Nanobody recognition of a SnoaL-like enzyme from Glycomyces

The target is a predicted SnoaL-like aldol condensation-catalyzing enzyme from Glycomyces, or possibly one domain of it.

Target sequence: MTTDKKQIIRTALAELFGSGGTDALEPYLKDDFTDRGPGIVASGKDEWLEAVRRIPAADMKIEIRLLLEDGDHVTMLSRRWLPWAGHWIAAADVWRFEGDRIAEHVEVFQPIPEDAAAPVPHSLMP

Starting nanobody, numbered sequentially: QVQLVESGGGLVQTGDSLRLSCAASGRTYLIVMMGWFRQAPGKERELVAAIKFYGGPTYYADFAKGRFTISRDNAKNMLYLRMSSLKPEDTAVYYCAASTRFTDDYGESEFAYWGQGTQVTVSS

In silico complex, binder last:
């Protein structure tokens, strides 16, 4: 059975930004999973699970614009609503798999300019 | 990344009120918590009040409860500290501080960004 890495990510994000839960993702994280990004920096699955609990992800919004798989990597371009900032950001995320388990996640983002109320005009952004 | 500038300090009398302001600039969308600290001469810097931008109760030190109110204006990237019933013991440099990491703690080490401080002097 070929692992559908994109579907693992979609299911995990739907739960996280829906209820704030991590049940769908947790079995797919390696014990030494690492996360590097502006909101979470974690070395190890348990550290990550503790950190993500503090993030009010259910109050955020996510709009996936691109989700690509190439070999062991899944890459996403999305926009996110940050309620604490009252602002939209554009985010890029990369997950690296080892087999059917996630070994690493990296995230970068920047603000979407306020005068970009119209969506980005092609498939990558609104 | 984030810059903080305090204002509103000054010389006041016992019993007066004063509002401190803190303007945040730069990558302010990273800020998830802000607080006010103070440092009196010869004393360690201590937390006065803190507010999480993502909800939950505000924190007040015991000496501030009932007298001080922390608030923010998200649209203007401003943090405020309204201080009432001021006492000579409140004389200190007041610092605005910000955190970009989600945390359950309010310790000084959780705040990565600091202003230069504004002096509050309360005379007898």
């Amino acid at each position: 059975m070929t692992t559908d890495k994109k579907q693992i990510i979609r299911t995990a994000l739907a739960e996280l930004f829906g209820s704030g839960g991590t049940d769908a993702l947790e079995p797919y994280l390696k014990d030494d999973f690492t996360d590097r990004g502006p909101g979470i920096v974690a070395s190890g699955k348990d550290e990550w699970l503790e950190a993500v609990r503090r993030i009010p992800a259910a109050d955020m919004k996510i709009e996936i614009r691109l989700l690509l798989e190439d070999g062991d990597h899944v890459t996403m371009l999305s926009r996110r609503w940050l309620p604490w900032a009252g602002h939209w950001i554009a985010a890029a995320d990369v997950w690296r798999f080892e087999g059917d388990r996630i070994a690493e996640h990296v995230e970068v983002f920047q603000p979407i300019p306020e005068d970009a109320a119209a969506p980005v005009p092609h498939s990558l952004m609104p | 990344q984030v810059q903080l500038v305090e204002s509103g300090g000054g010389l006041v009398q016992t019993g007066d009120s004063l509002r401190l302001s803190c303007a945040a600039s730069g990558r302010t969308y990273l800020i998830v918590m802000m607080g006010w600290f103070r440092q009196a001469p010869g004393k360690e810097r201590e937390l006065v009040a803190a507010i999480k931008f993502y909800g939950g109760p505000t924190y007040y030190a015991d000496f501030a409860k009932g007298r001080f109110t922390i608030s923010r204006d998200n649209a203007k990237n401003m943090l405020y500290l309204r201080m009432s019933s001021l006492k000579p013991e409140d004389t200190a440099v007041y610092y605005c501080a910000a955190s970009t990491r989600f945390t359950d703690d309010y310790g000084e080490s959780e705040f990565a960004y600091w202003g230069q401080g504004t002096q509050v002097t309360v005379s007898s």

All structures and binding effects described here come from computation, not experiment.

Variant 1. I31F/T103P alters the nanobody's CDR1, where I31 grazes target W84, and CDR3, where T103 has no steady contact. The result is a predicted loss against the starting design, which remains the incumbent. The variant cannot be placed reliably on the target, so neither substitution can be singled out.

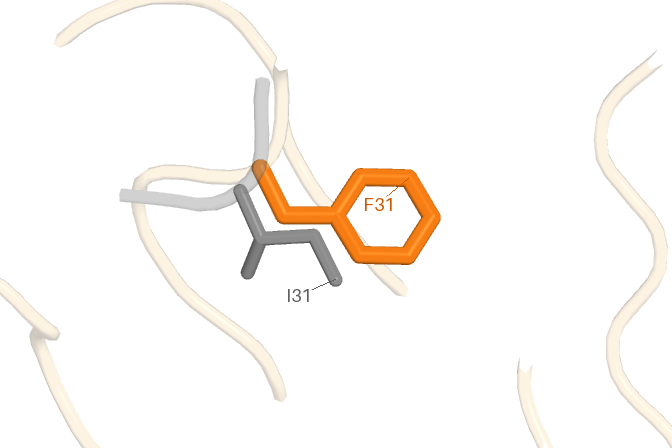
I31F, with no target residue near enough to draw; close-ups show old side chains in gray, new ones in orange and target residues in blue. Only one of the repeated predictions is pictured each time, with dashes for its possible hydrogen bonds; the text counts only contacts that most of the models share.

Variant 2. I31V/F102R shortens I31 and replaces the CDR3 phenylalanine that rests against target R54, I55, P56 and W84. This variant is expected to be a weaker binder. Its position is uncertain, but a positive charge may suit that largely nonpolar patch poorly, especially beside the target's arginine.

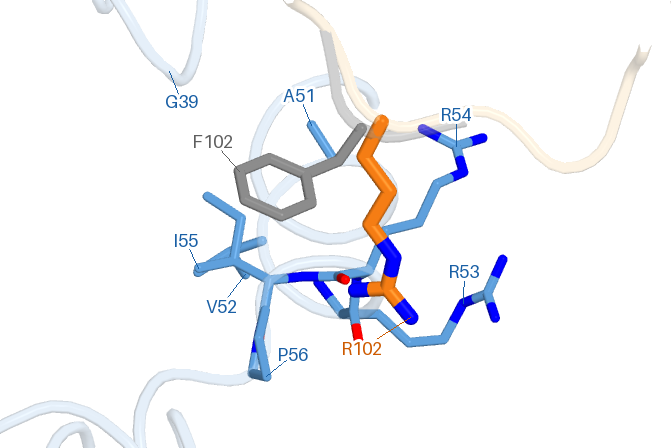
F102R laid onto the incumbent's pose, near target R54, I55 and P56.

Variant 3. Y54F/D104E removes the hydroxyl from CDR2's Y54, which lies against target P56, and lengthens CDR3's D104, which has no steady partner. A predicted loss follows. Both substitutions are conservative, and without a dependable model of the complex the cause stays open.

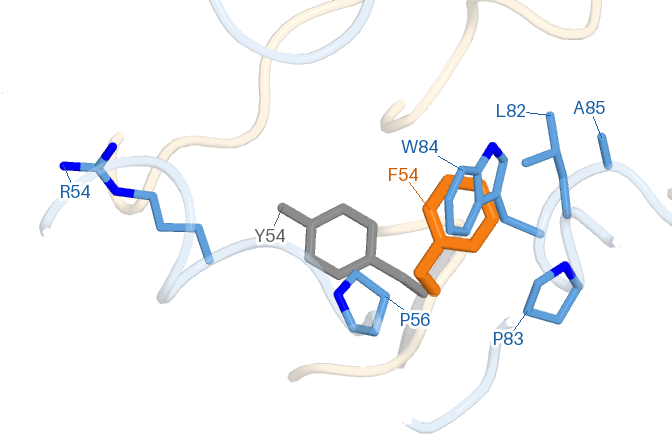
Y54F laid onto the incumbent's pose, near target P56, P83 and W84.

Variant 4. F53Y/R101Y puts tyrosines at CDR2's F53, which contacts target W84, and CDR3's R101, which has no lasting contact. The pair is expected to make a weaker binder. No clear binding arrangement emerges to explain why.

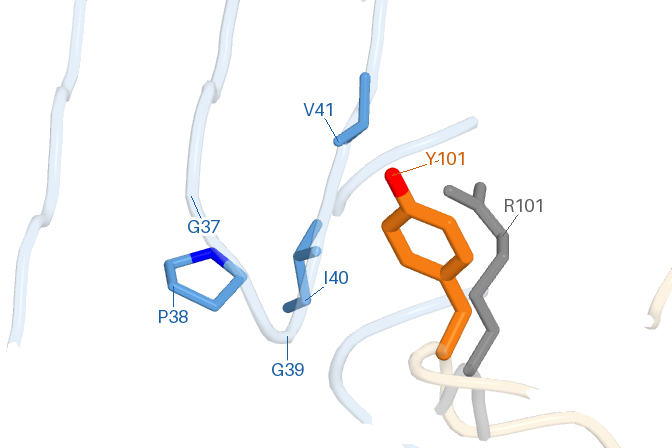
R101Y beside target residues G37 to V41.

Variant 5. T100D/F102L adds a charge at CDR3's T100, which has no steady partner, and removes the ring that meets target R54, I55, P56 and W84. The predicted loss is large. Placement is unreliable; leucine may cover the patch less well, though the aspartate could also be responsible.

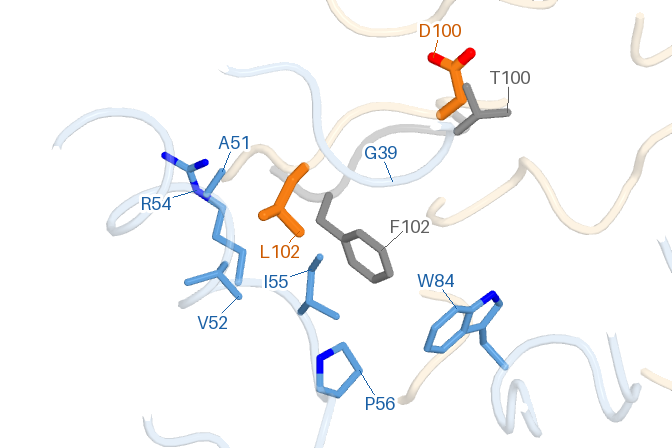
T100D/F102L laid onto the incumbent's pose, near target R54, I55, P56 and W84.

Variant 6. Y29F/V32K changes two CDR1 residues: Y29 lies on target F109 and P111, and V32 on target W84. A weaker binder is expected. The complex is poorly defined, but burying lysine's charge against tryptophan is a plausible cost.

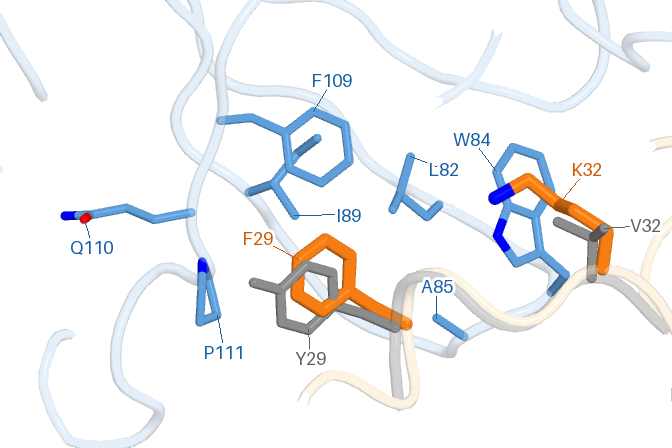
Y29F/V32K laid onto the incumbent's pose, near target W84, F109 and P111.

Variant 7. Y29R alone replaces the ring that contacts target F109 and P111. It brings a large predicted loss, and the starting design is still the incumbent. Although no trustworthy pose results, the likely reason is that a charged group fits badly in these hydrophobic surroundings.

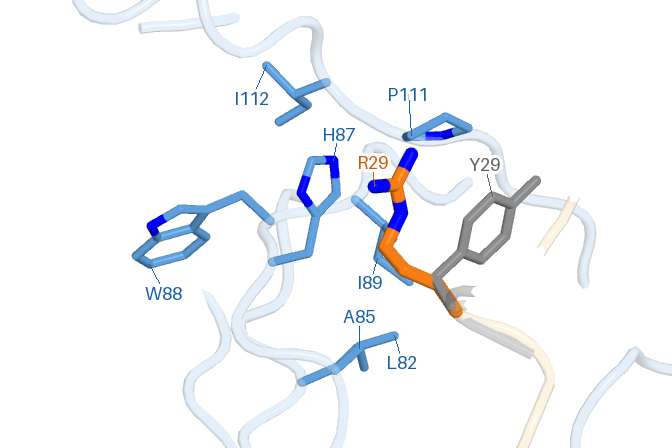
Y29R laid onto the incumbent's pose, near target L82, H87, I89 and P111.

Variant 8. Y54H/P57I changes CDR2 at Y54, which rests on target P56, and at P57, which makes no steady contact. The predicted gain is large, and this variant becomes the incumbent. H54 keeps target P56, adds P83 and D59, and hydrogen-bonds to D59. A compact polar ring plausibly suits this junction of two prolines and an acid. I57 finds no steady partner, but replacing proline could alter the loop, so the credit cannot be assigned.

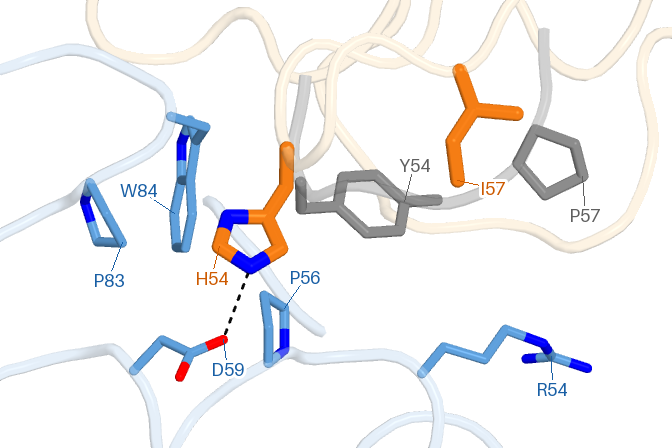
Y54H/P57I near target P56, D59, P83 and W84.

Variant 9. Y29F/H54Y removes the hydroxyl from Y29, now touching target F109, Q110 and P111, and reverts the histidine that meets target P56, D59 and P83. A much weaker binder is expected. F29 adds target I89, while Y54 still hydrogen-bonds to D59 but loses P83. Nanobody D104 also loses a salt bridge to target R53. The hydrogen bond alone appears insufficient, although either substitution may be at fault.

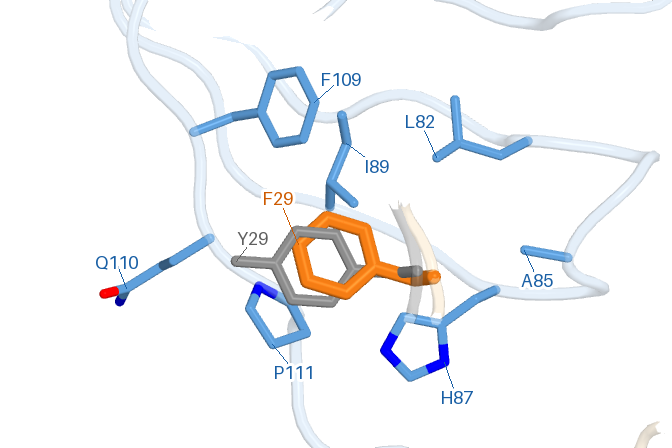
Y29F near target I89, F109, Q110 and P111.

Variant 10. L30F/V32L enlarges two CDR1 side chains: L30, against target P38 and F109, and V32, against target W84. The outcome is a large predicted loss. Crowding is conceivable, but the variant settles into no reliable position that would show it.

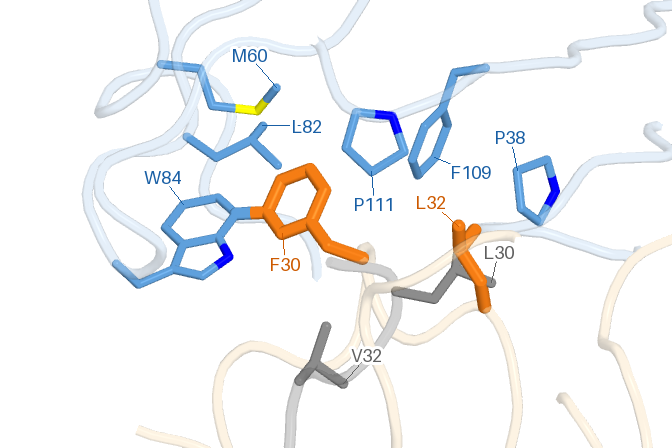
L30F/V32L near target P38, W84 and F109.

Variant 11. Y29I puts a branched aliphatic side chain in place of the tyrosine on target F109, Q110 and P111. It is expected to be a stronger binder and takes over as the incumbent. I29 gives up Q110, retains F109 and P111, and reaches target L82, H87 and I89. Isoleucine probably fits this mostly hydrophobic cluster more closely than a flat ring does.

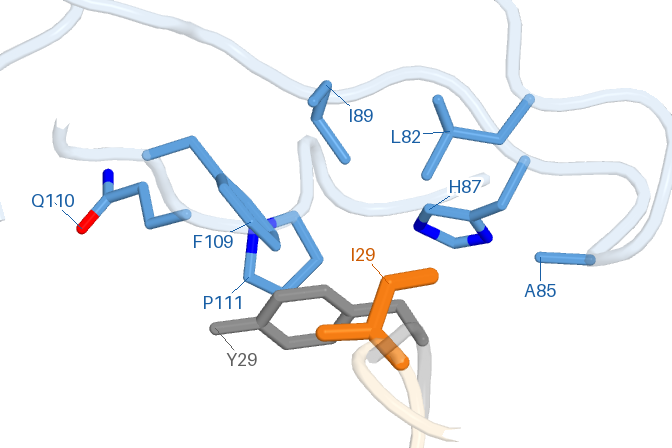
Y29I among target L82, H87, I89, F109 and P111.

Variant 12. L30T/F102I substitutes β-branched residues for L30, on target F109, and F102, on target R54, I55, P56 and W84. A large predicted loss results. The binding geometry is uncertain, but shrinking both side chains may sacrifice too much nonpolar contact.

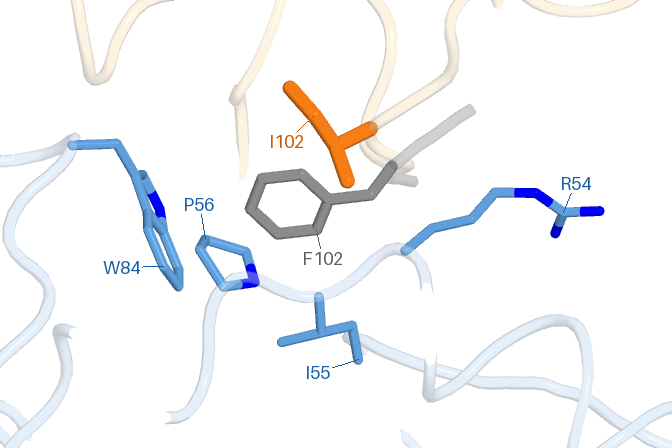
F102I laid onto the incumbent's pose, near target R54, I55, P56 and W84.

Variant 13. G55K/G56D gives charged side chains to two CDR2 glycines, neither in steady contact with the target. The pair yields a predicted gain and is carried forward in the new incumbent. K55 only brushes target D59, and D56 has no steady partner. Elsewhere, nanobody L30 picks up target P38 and F53 picks up target W84. The benefit may be indirect, through loop shape, since the new residues' own contacts explain little.

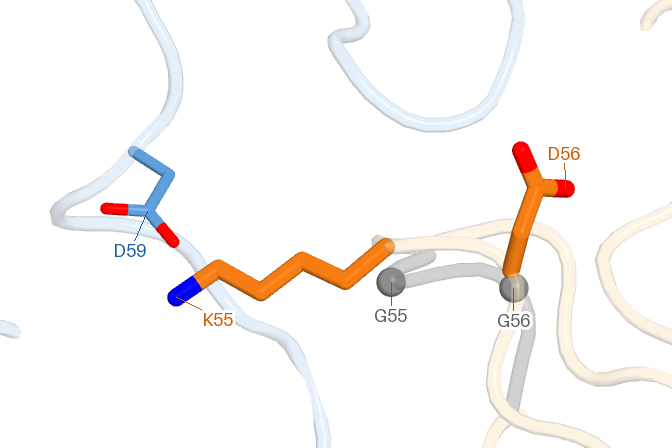
G55K/G56D near target D59.

Variant 14. H54V replaces the histidine that contacts target P56 and P83 and hydrogen-bonds to D59. This variant is expected to be a far weaker binder. V54 touches target P56 and W84 but loses D59 and P83. Nanobody L30 leaves target P38, while framework R72 gains a hydrogen bond to target W84's backbone. Valine seems too short and nonpolar to take over histidine's role.

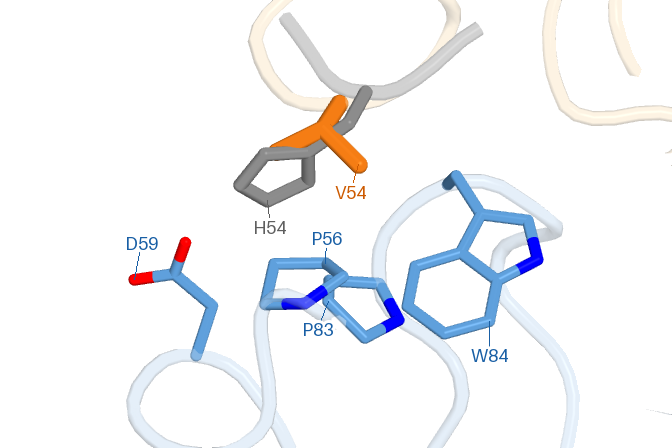
H54V near target P56, D59, P83 and W84.

Variant 15. F53L/H54W changes F53, which lies on target W84, together with the same histidine. The pair produces a large predicted loss. L53 scarcely reaches W84, and W54 contacts target P56, D59 and W84 without the hydrogen bond or P83. Nanobody I29 gains target A85, but L30 loses P38. Poorer fit at either CDR2 position could account for the result.

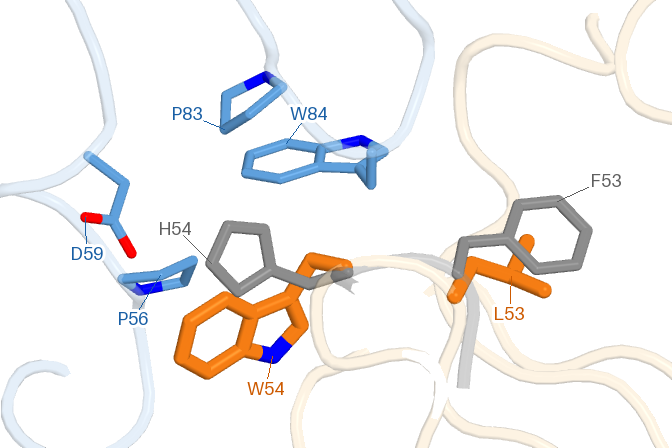
F53L/H54W near target P56, D59, P83 and W84.

Variant 16. F102W enlarges the CDR3 ring on target R54, I55, P56 and W84. It registers as a predicted loss. W102 touches the same residues, and nanobody R72 gains a hydrogen bond to target W84's backbone. The contacts do not explain the decline, though the larger ring may fit less comfortably.

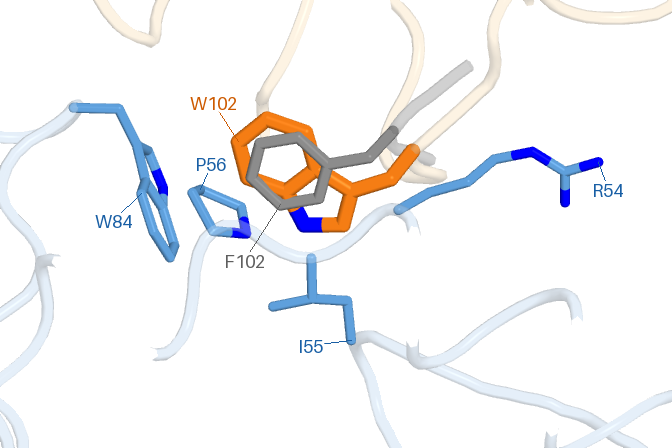
F102W against target R54, I55, P56 and W84.

Variant 17. R27M/L30Y replaces CDR1's R27, which hydrogen-bonds to target F109's backbone, and L30, which contacts target P38 and F109. Predicted binding is essentially unchanged, and the incumbent stays. M27 makes no steady contact, while Y30 keeps both of leucine's partners and hydrogen-bonds to the F109 backbone itself. One hydrogen bond may simply compensate for the other.

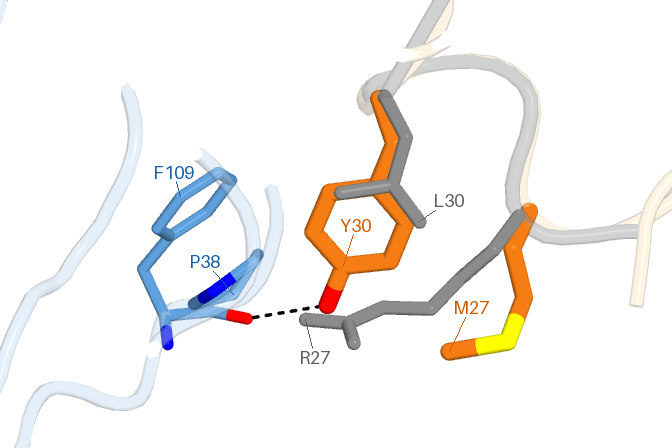
R27M/L30Y near target P38 and F109.

The best design overall is variant 13, carrying Y29I/Y54H/G55K/G56D/P57I. It has a confidently modelled interface and is expected to be a much stronger binder than the starting nanobody.

Final sequence: QVQLVESGGGLVQTGDSLRLSCAASGRTILIVMMGWFRQAPGKERELVAAIKFHKDITYYADFAKGRFTISRDNAKNMLYLRMSSLKPEDTAVYYCAASTRFTDDYGESEFAYWGQGTQVTVSS

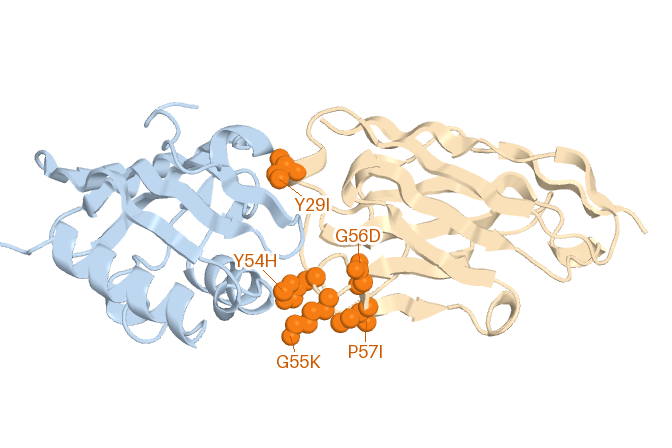
The final complex, with the target pale blue, the nanobody pale orange and the side chains that differ from the start as orange spheres.

Against this target, the predictions favor closely fitted nonpolar side chains supported by a few polar contacts. Nanobody position 29 does best with isoleucine, against target L82, H87, I89, F109 and P111. Position 54 favors histidine, the only residue tried there that is seen both to hydrogen-bond to target D59 and to reach P83. Position 102 favors phenylalanine, spanning target R54, I55, P56 and W84. Nanobody V32 and F53 also rest on target W84, and L30 covers target P38 and F109.

In the final model, nanobody R27 and framework N74 hydrogen-bond to the target backbone at F109 and A85, respectively, and D104 forms a salt bridge with target R54. The pairing M27/Y30 is tolerated, and K55/D56 is favored despite little direct contact.

The clearest substitutions to avoid, each a predicted loss on its own, are arginine at nanobody position 29, valine at 54 and tryptophan at 102. Charged or aliphatic replacements for F102, and larger residues at 32, are also disfavored, although they appear only alongside other substitutions.